Q: How does a small protein grip a site that mixes exposed backbone, charges of both signs and a patch of aromatic and small residues? That is the problem posed by ATP:cob(I)alamin adenosyltransferase from a mine drainage metagenome.

The target sequence is: MVMGHRLSRIYTRTGDDGTTGLGNGQRVAKTDPCVEAYGTIDELNSVLGWVRAQAIPPGIDQVLKGIQHALFDLGGEIATPGLPPLIRASMVRDLEETIDRFNAGLPALAEFILPGGGPGSAALHLARTVCRRAERALCHLGKSCPPDALRYLNRLSDLLFVMARVALKAEGGAEELWAHTRGTPPRPP

The starting design, a 66-residue minibinder, is: DEEEDEELKRELEEAAIEAIEEKEDVFVIQIRAHIFRDEDGNKTVYVIAKGANGDIYLVEYKFKKN

This is the structural model for those sequences.
Amino acid sequence: MVMGHRLSRIYTRTGDDGTTGLGNGQRVAKTDPCVEAYGTIDELNSVLGWVRAQAIPPGIDQVLKGIQHALFDLGGEIATPGLPPLIRASMVRDLEETIDRFNAGLPALAEFILPGGGPGSAALHLARTVCRRAERALCHLGKSCPPDALRYLNRLSDLLFVMARVALKAEGGAEELWAHTRGTPPRPP
Amino acid sequence: DEEEDEELKRELEEAAIEAIEEKEDVFVIQIRAHIFRDEDGNKTVYVIAKGANGDIYLVEYKFKKN
């Protein structure tokens, strides 16, 4: 192979007319619900990359790596009408098992929490909310939405919540509870 | 079997990169192959790629059992 074959021009100007190519060869407007859904899944995947750049527990990092591969597959499924399902029910069950494993070591919550408390925990909470927006984007596909893809995102947001709690504990932090009452008296000095 | 499938996936991913980049004049930034088998033992491999331009490409490879 000639050196530099993979160094082709990065920009192409295709899509300057507000269109993009789907995997089935169809060009659609960039505002198409499929493009919006694919784009928000890609954004979620990018946020997970940012989470993994934080000092998070290796067990979380390893799981997130696998999820990033699954999100590429999910995005590909959404962007390629007619493709057989890539996200399967077993992948949703894998998320549920992973949630249960991480959650087993956490104390029960009696109150709502404020998202954050440390770099890894804050990043995971951002990923959680982006995941929920991606889920809404899939919902806009209506009957065209693959049901296991939707279940996957729904379950993933739950996993990201649990991971944020695990990461905060690993960081030595404590969850900051939402103060729904005005003026819980401060502890006396 | 599983090792053969993983080798086939790598082989087809490389072939698809070359085909897509040559045909579309685009740089491929992500790619994954997926194997599906029908009841007759035929394989279809779907290779999904994302170009740096944001477009999605599909290359399909069909293999008959015989």

A: It needs several kinds of chemistry at once. All the structures and shifts in binding discussed here are computed, not measured.

The binder's first two strands lie against the target's helical residues, with binder Arg32 pairing with target Asp73 and binder Lys50 with target Asp42. Its third strand makes a backbone hydrogen bond with target Gly21, while its first helix and the following loop meet target Arg6.

Q: Does the mutant with p.Asp55Glu and p.Leu58Ala outperform the starting design?

A: No, they are predicted to perform alike. Both changes sit in the third strand. The longer glutamate keeps the salt bridge to target Arg27 but loses aspartate's hydrogen bonds to target Thr20 and Gly21. Alanine gives up leucine's contact with target Thr80, and a backbone bond to target Gly23 appears as the one between binder Ile56 and target Gly21 goes. Neither change is kept.

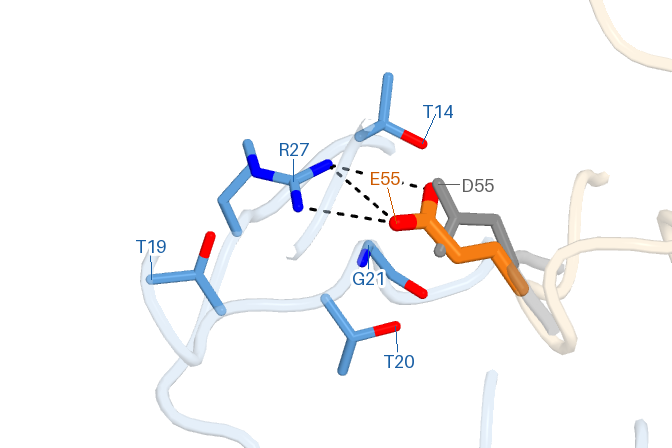
The p.Asp55Glu change near target Thr20, Gly21 and Arg27, with the old side chain gray, the new one orange and target residues blue. Only one of the repeated predictions is pictured each time, with dashes for its possible hydrogen bonds; some don't hold up in repeat predictions, and the text doesn't count them.

Q: Suppose p.Glu14Lys and p.Asp55Glu are introduced together. What happens to binding?

A: Probably very little, according to the prediction. Binder position 14, in the first helix, has no lasting target contact with either charge. Binder Glu55 holds on to target Arg27 and hydrogen-bonds to target Thr14, while the backbone bond to target Gly21 is again lost. The starting design stays.

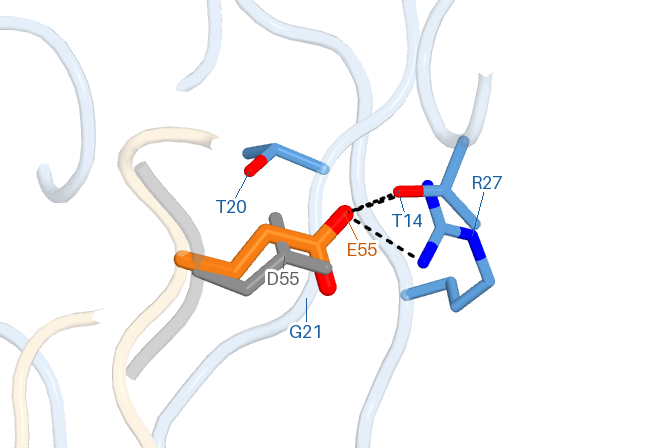
The p.Asp55Glu change with target Thr14, Thr20, Gly21 and Arg27.

Q: Explain briefly how p.Ile31Tyr with p.Lys50Arg affects binding.

A: The pair leaves predicted binding as it is. In the first strand, binder residue 31 only grazes target Phe72 in either form. In the second, arginine preserves lysine's salt bridge to target Asp42 but not its contact with target Tyr38. Binder Arg32 gains hydrogen bonds to target His69, to no evident net benefit, and the mutant is set aside.

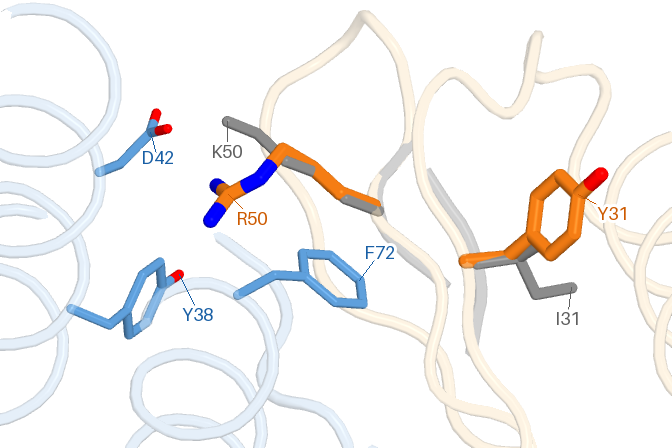
The p.Lys50Arg and p.Ile31Tyr changes with target Tyr38, Asp42 and Phe72.

Q: Tell me if p.Ile56Trp compromises binding.

A: It doesn't; it greatly strengthens predicted binding. Isoleucine at this third-strand position rests against target Gly23, Tyr38 and Ala79. Tryptophan keeps the last two and the backbone bond to target Gly21, and also reaches target Leu22, Phe72, Gly75 and Gly76. Glycines have no side chain, so they plausibly leave a hollow on the helix that the broad indole ring can fill among aromatic neighbours.

Binder Ile48 also gains contact with target Phe72, and binder Leu58 forms a backbone bond with target Gly23. This becomes the best design so far.

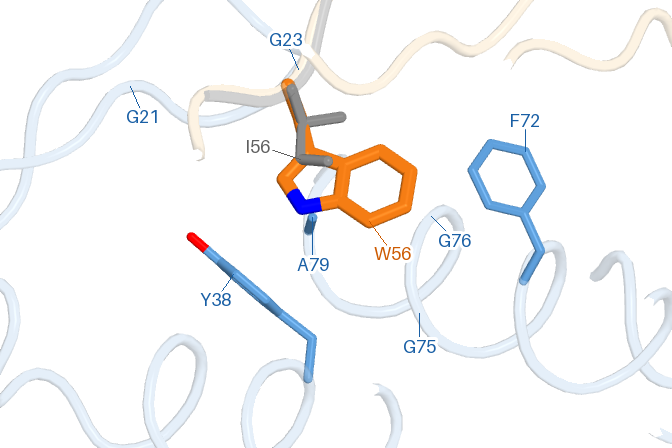
The p.Ile56Trp change with target Tyr38, Phe72, Gly75, Gly76 and Ala79.

Q: Is binding enhanced by adding p.Arg32Ser and p.Lys50Arg?

A: Yes, modelled binding is enhanced. In the first strand, serine trades arginine's salt bridge with target Asp73 for a hydrogen bond, still touching target Phe72 but no longer His69. Binder Arg50 keeps the salt bridge to target Asp42 and adds contact with target Tyr38, while binder Ile48 leaves target Leu83.

A smaller residue 32 may ease crowding, or arginine's flat charged end may suit the tyrosine ring. Neither change appears alone, so neither can claim the credit. Both join binder Trp56 in the best design so far.

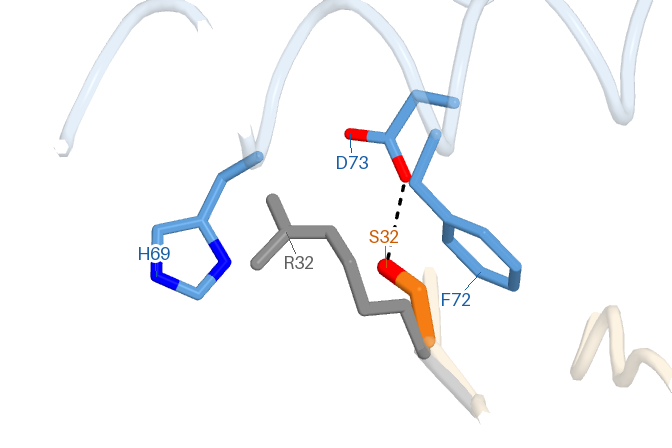
The p.Arg32Ser change with target His69, Phe72 and Asp73.

Q: Quick question: do p.Asp55Glu and p.Leu58Ala make this version bind better?

A: No, predicted binding stays about the same. Glutamate keeps the pairing with target Arg27. Alanine loses leucine's contacts with target Thr80 and Leu83 but retains the backbone bond to target Gly23, and binder Arg50 slips off target Tyr38. The leucine side chain therefore seems to add little, though this mutant is not adopted.

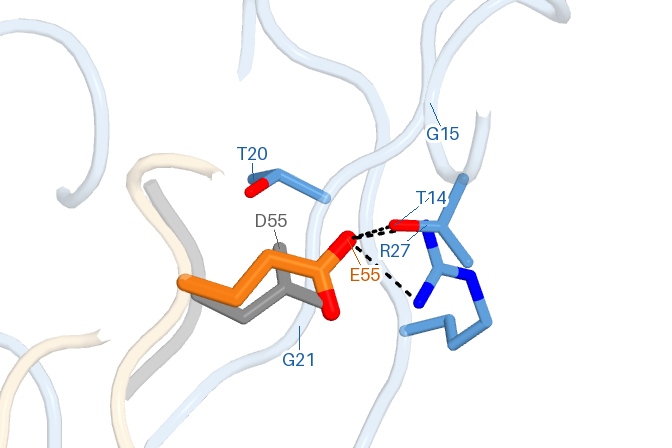
The p.Asp55Glu change beside target Thr14, Thr20, Gly21 and Arg27.

Q: Does the p.Trp56Phe mutant outperform the best design so far?

A: No, it is predicted to underperform. Phenylalanine keeps the backbone bond to target Gly21 and most of tryptophan's neighbours, but no longer reaches target Leu22. Binder Ile48 also shifts from target Phe72 to Leu83. The likely lesson is that an aromatic ring alone is not enough, and the larger indole fills this space more completely. Tryptophan stays.

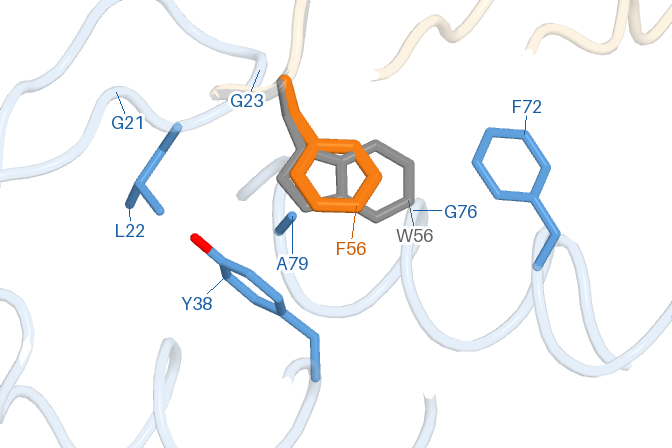
The p.Trp56Phe change with target Gly21, Leu22, Tyr38, Phe72 and Ala79.

Q: Suppose the binder takes on p.Gln30Lys and p.Asp55Glu. What then?

A: Little difference in binding is expected. Lysine lies against target Phe72 from the first strand, as glutamine does, and binder Arg50 now touches that ring too. Glutamate exchanges the hydrogen bonds to target Thr20 and Gly21 for one to target Thr14. Neither change is carried forward.

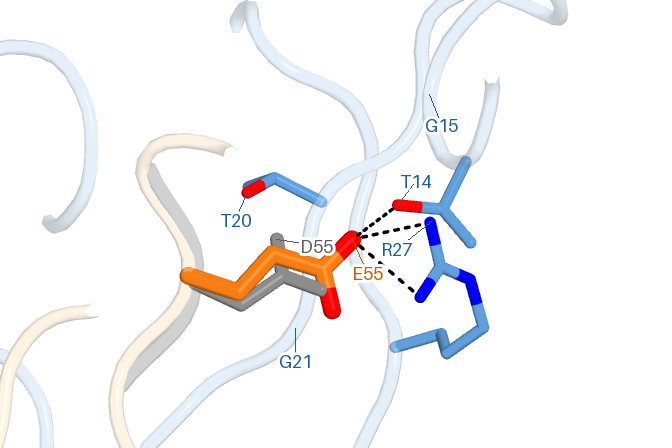
The p.Asp55Glu change among target Thr14, Thr20, Gly21 and Arg27.

Q: How does p.Asp55Glu alone alter binding?

A: It leaves computed binding where it is. The same exchange of hydrogen bonds occurs, and the salt bridge to target Arg27 survives. This polar patch seems to offer enough partners to accommodate an acid of either length. Aspartate remains.

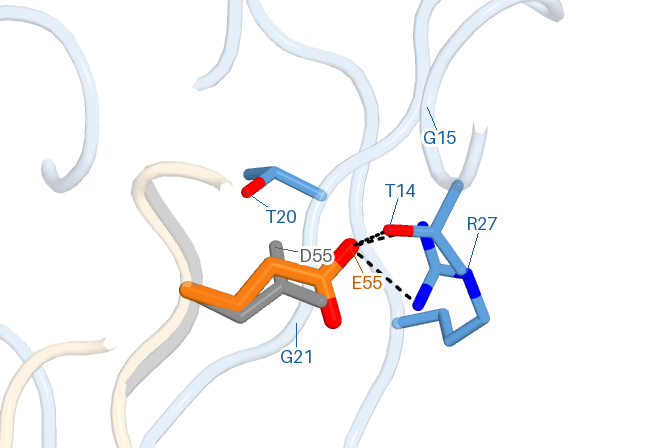
The p.Asp55Glu change with target Thr14, Gly15, Thr20, Gly21 and Arg27.

Q: Tell me whether p.Gln30Lys by itself compromises binding.

A: No, predicted binding is intact, though no better. Both side chains rest on target Phe72. Each has a flexible run of methylene groups, which may matter more to that ring than whether the tip is neutral or charged. Glutamine is retained.

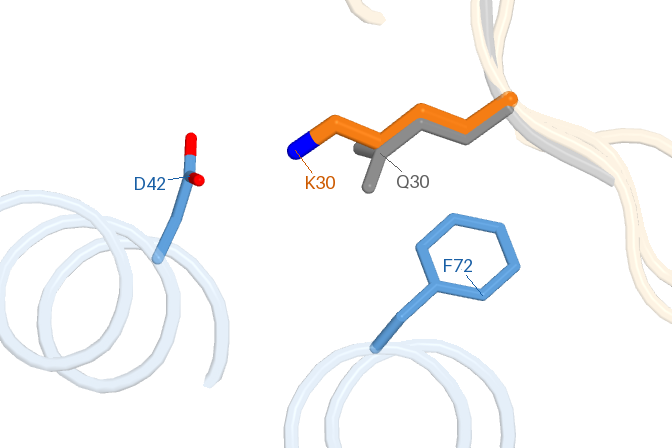
The p.Gln30Lys change with target Asp42 and Phe72.

Q: Is binding enhanced in the p.Glu7Arg mutant?

A: No, it is essentially unaltered in the prediction. This position in the binder's first helix makes no persistent contact with the target before or after, which probably explains why reversing its charge has so little effect. The change is dropped.

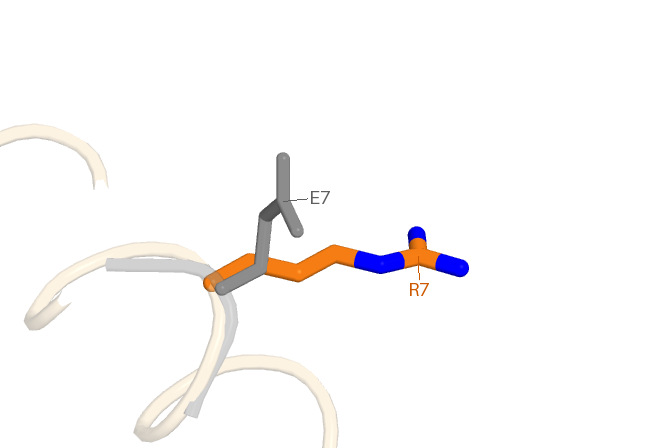
The p.Glu7Arg change, with no target residue near enough to draw.

Q: Do p.Ile17Met and p.Asp55Glu make the binder hold the target better?

A: No, modelled binding stays about level. From the first helix, methionine leans on target Arg6 just as isoleucine does, so either nonpolar side chain appears adequate. Glutamate again engages target Thr14 and Arg27. The best design so far stands.

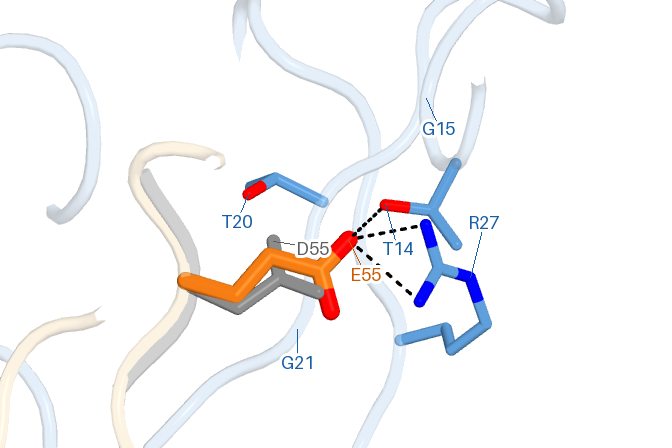
The p.Asp55Glu change near target Thr14, Thr20, Gly21 and Arg27.

Q: Does the mutant with p.His34Leu and p.Ala49Phe outperform the best design so far?

A: No, it is predicted to underperform by a wide margin. In the first strand, histidine hydrogen-bonds to target Asp73 and touches both it and target Leu86. Leucine keeps only the Leu86 contact. In the second strand, alanine just brushes target Phe72, and phenylalanine finds no stable target contact.

Depriving an acid of a polar partner is a plausible cost, but the bulky phenylalanine could also disturb the binder's own fold. The two effects cannot be separated here, and both changes are discarded.

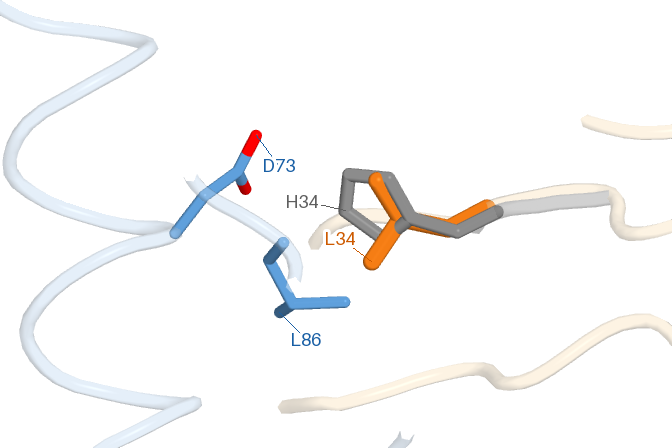
The p.His34Leu change with target Asp73 and Leu86.

Q: Suppose p.Phe27Leu comes in with p.Asp55Glu. What happens to binding?

A: It is expected to move hardly at all. The binder's loop residue Phe27 sits against target Arg6 and Ile10, whereas leucine merely skims that stretch. Glutamate makes its familiar contacts with target Thr14 and Arg27. Since that change is neutral alone, the ring's contacts appear dispensable. Neither change is kept.

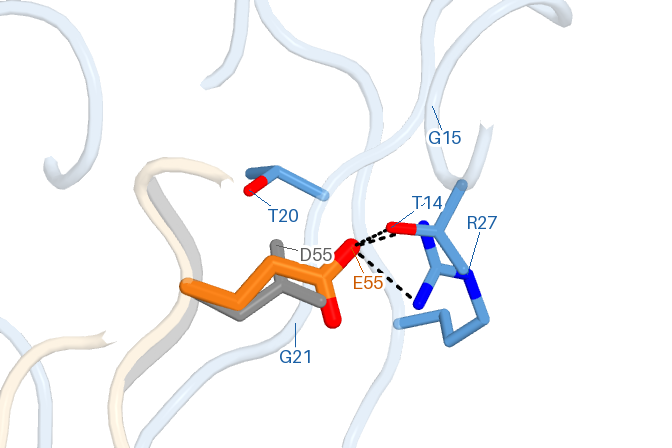
The p.Asp55Glu change alongside target Thr14, Thr20, Gly21 and Arg27.

Q: Explain how p.Ala52Leu affects binding.

A: It leaves predicted binding much as it is. Alanine in this binder loop scarcely reaches target Ile10. Leucine settles against it, but binder Phe27 loses its own contact with that residue, so one nonpolar contact may simply replace another. Alanine stays.

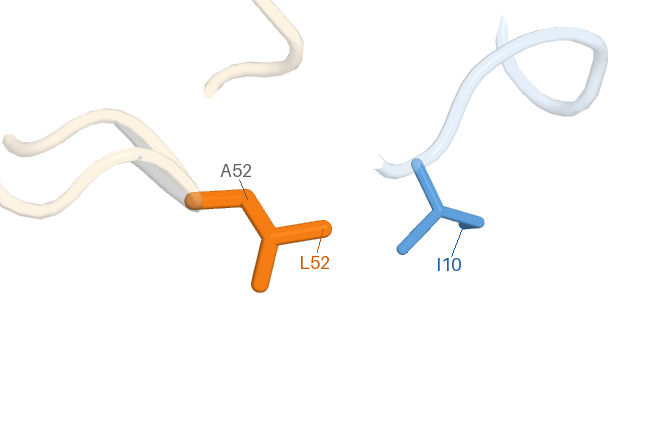
The p.Ala52Leu change with target Ile10.

Q: Tell me if p.Phe27Tyr compromises binding.

A: No, computed binding holds steady. Tyrosine lies against target Arg6 and Ile10 as phenylalanine does, and its added hydroxyl gains no hydrogen bond to the target. The change is not taken up.

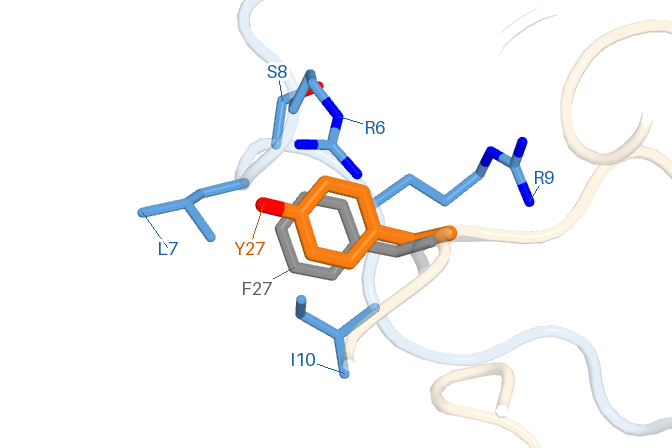
The p.Phe27Tyr change with target residues Arg6 through Ile10.

Q: Is binding enhanced by p.Gln30Val with p.Ala52Leu?

A: No, it is predicted to be sharply diminished. Valine loses glutamine's contact with target Phe72, and leucine only brushes target Leu7 and Ile10. Binder Ser32 also leaves target Phe72, binder Phe27 leaves target Ile10, and the salt bridge from binder Asp25 to target Arg9 breaks. New contacts from binder Ile31 to target Phe72 and binder Ile48 to target Leu83 evidently do not compensate.

Because p.Ala52Leu alone is neutral, suspicion falls on valine, by itself or in combination. Short and branched, it may lack the reach that glutamine and lysine share. Neither change is kept.

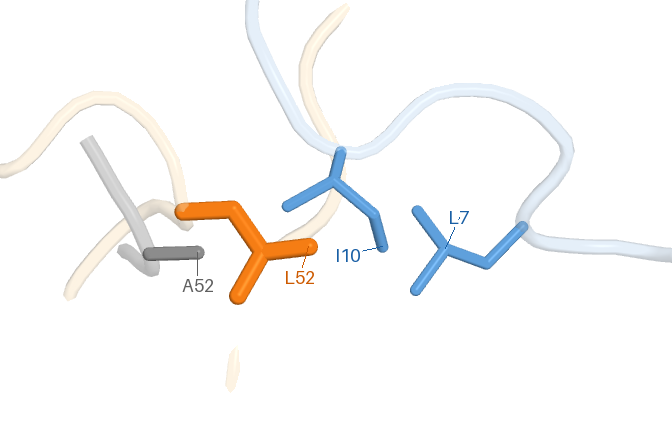
The p.Ala52Leu change with target Leu7 and Ile10.

Q: Which design is best overall?

A: The one carrying p.Arg32Ser, p.Lys50Arg and p.Ile56Trp. It is predicted to bind far better than the start, and its interface is modelled with confidence.

Its sequence is: DEEEDEELKRELEEAAIEAIEEKEDVFVIQISAHIFRDEDGNKTVYVIARGANGDWYLVEYKFKKN

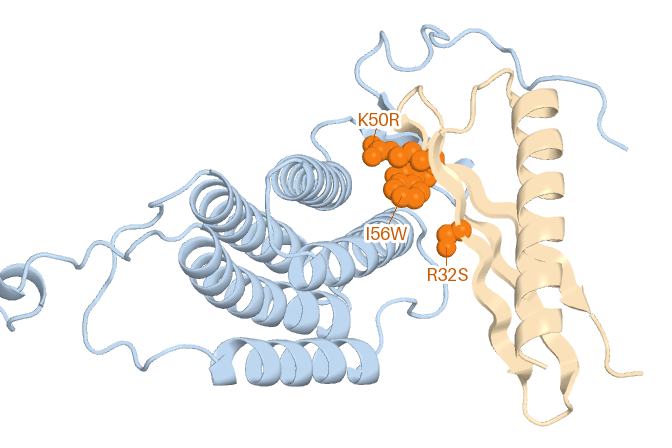
The whole final complex, with the target pale blue, the binder pale orange and side chains that differ from the start as orange spheres.

Q: What does this target want from a binder?

A: Above all, the predictions favor a large aromatic at binder position 56, covering target Gly75 and Gly76 and reaching target Leu22, Tyr38 and Phe72. Tryptophan does better there than phenylalanine or isoleucine, on a strand whose backbone bonds to target Gly21 and Gly23.

They also favor polar partners for the target's charges. Binder Ser32 and Arg50, supported only as a pair, meet target Asp73 and Asp42 respectively. Binder His34 also bonds to target Asp73, and either acid at binder position 55 serves target Arg27. Binder position 30 appears to need a long, flexible side chain against target Phe72.

The changes tried in the binder's first helix and loops bring no predicted gain. What the predictions warn against is shrinking binder Trp56, combining leucine at 34 with phenylalanine at 49, and combining valine at 30 with leucine at 52.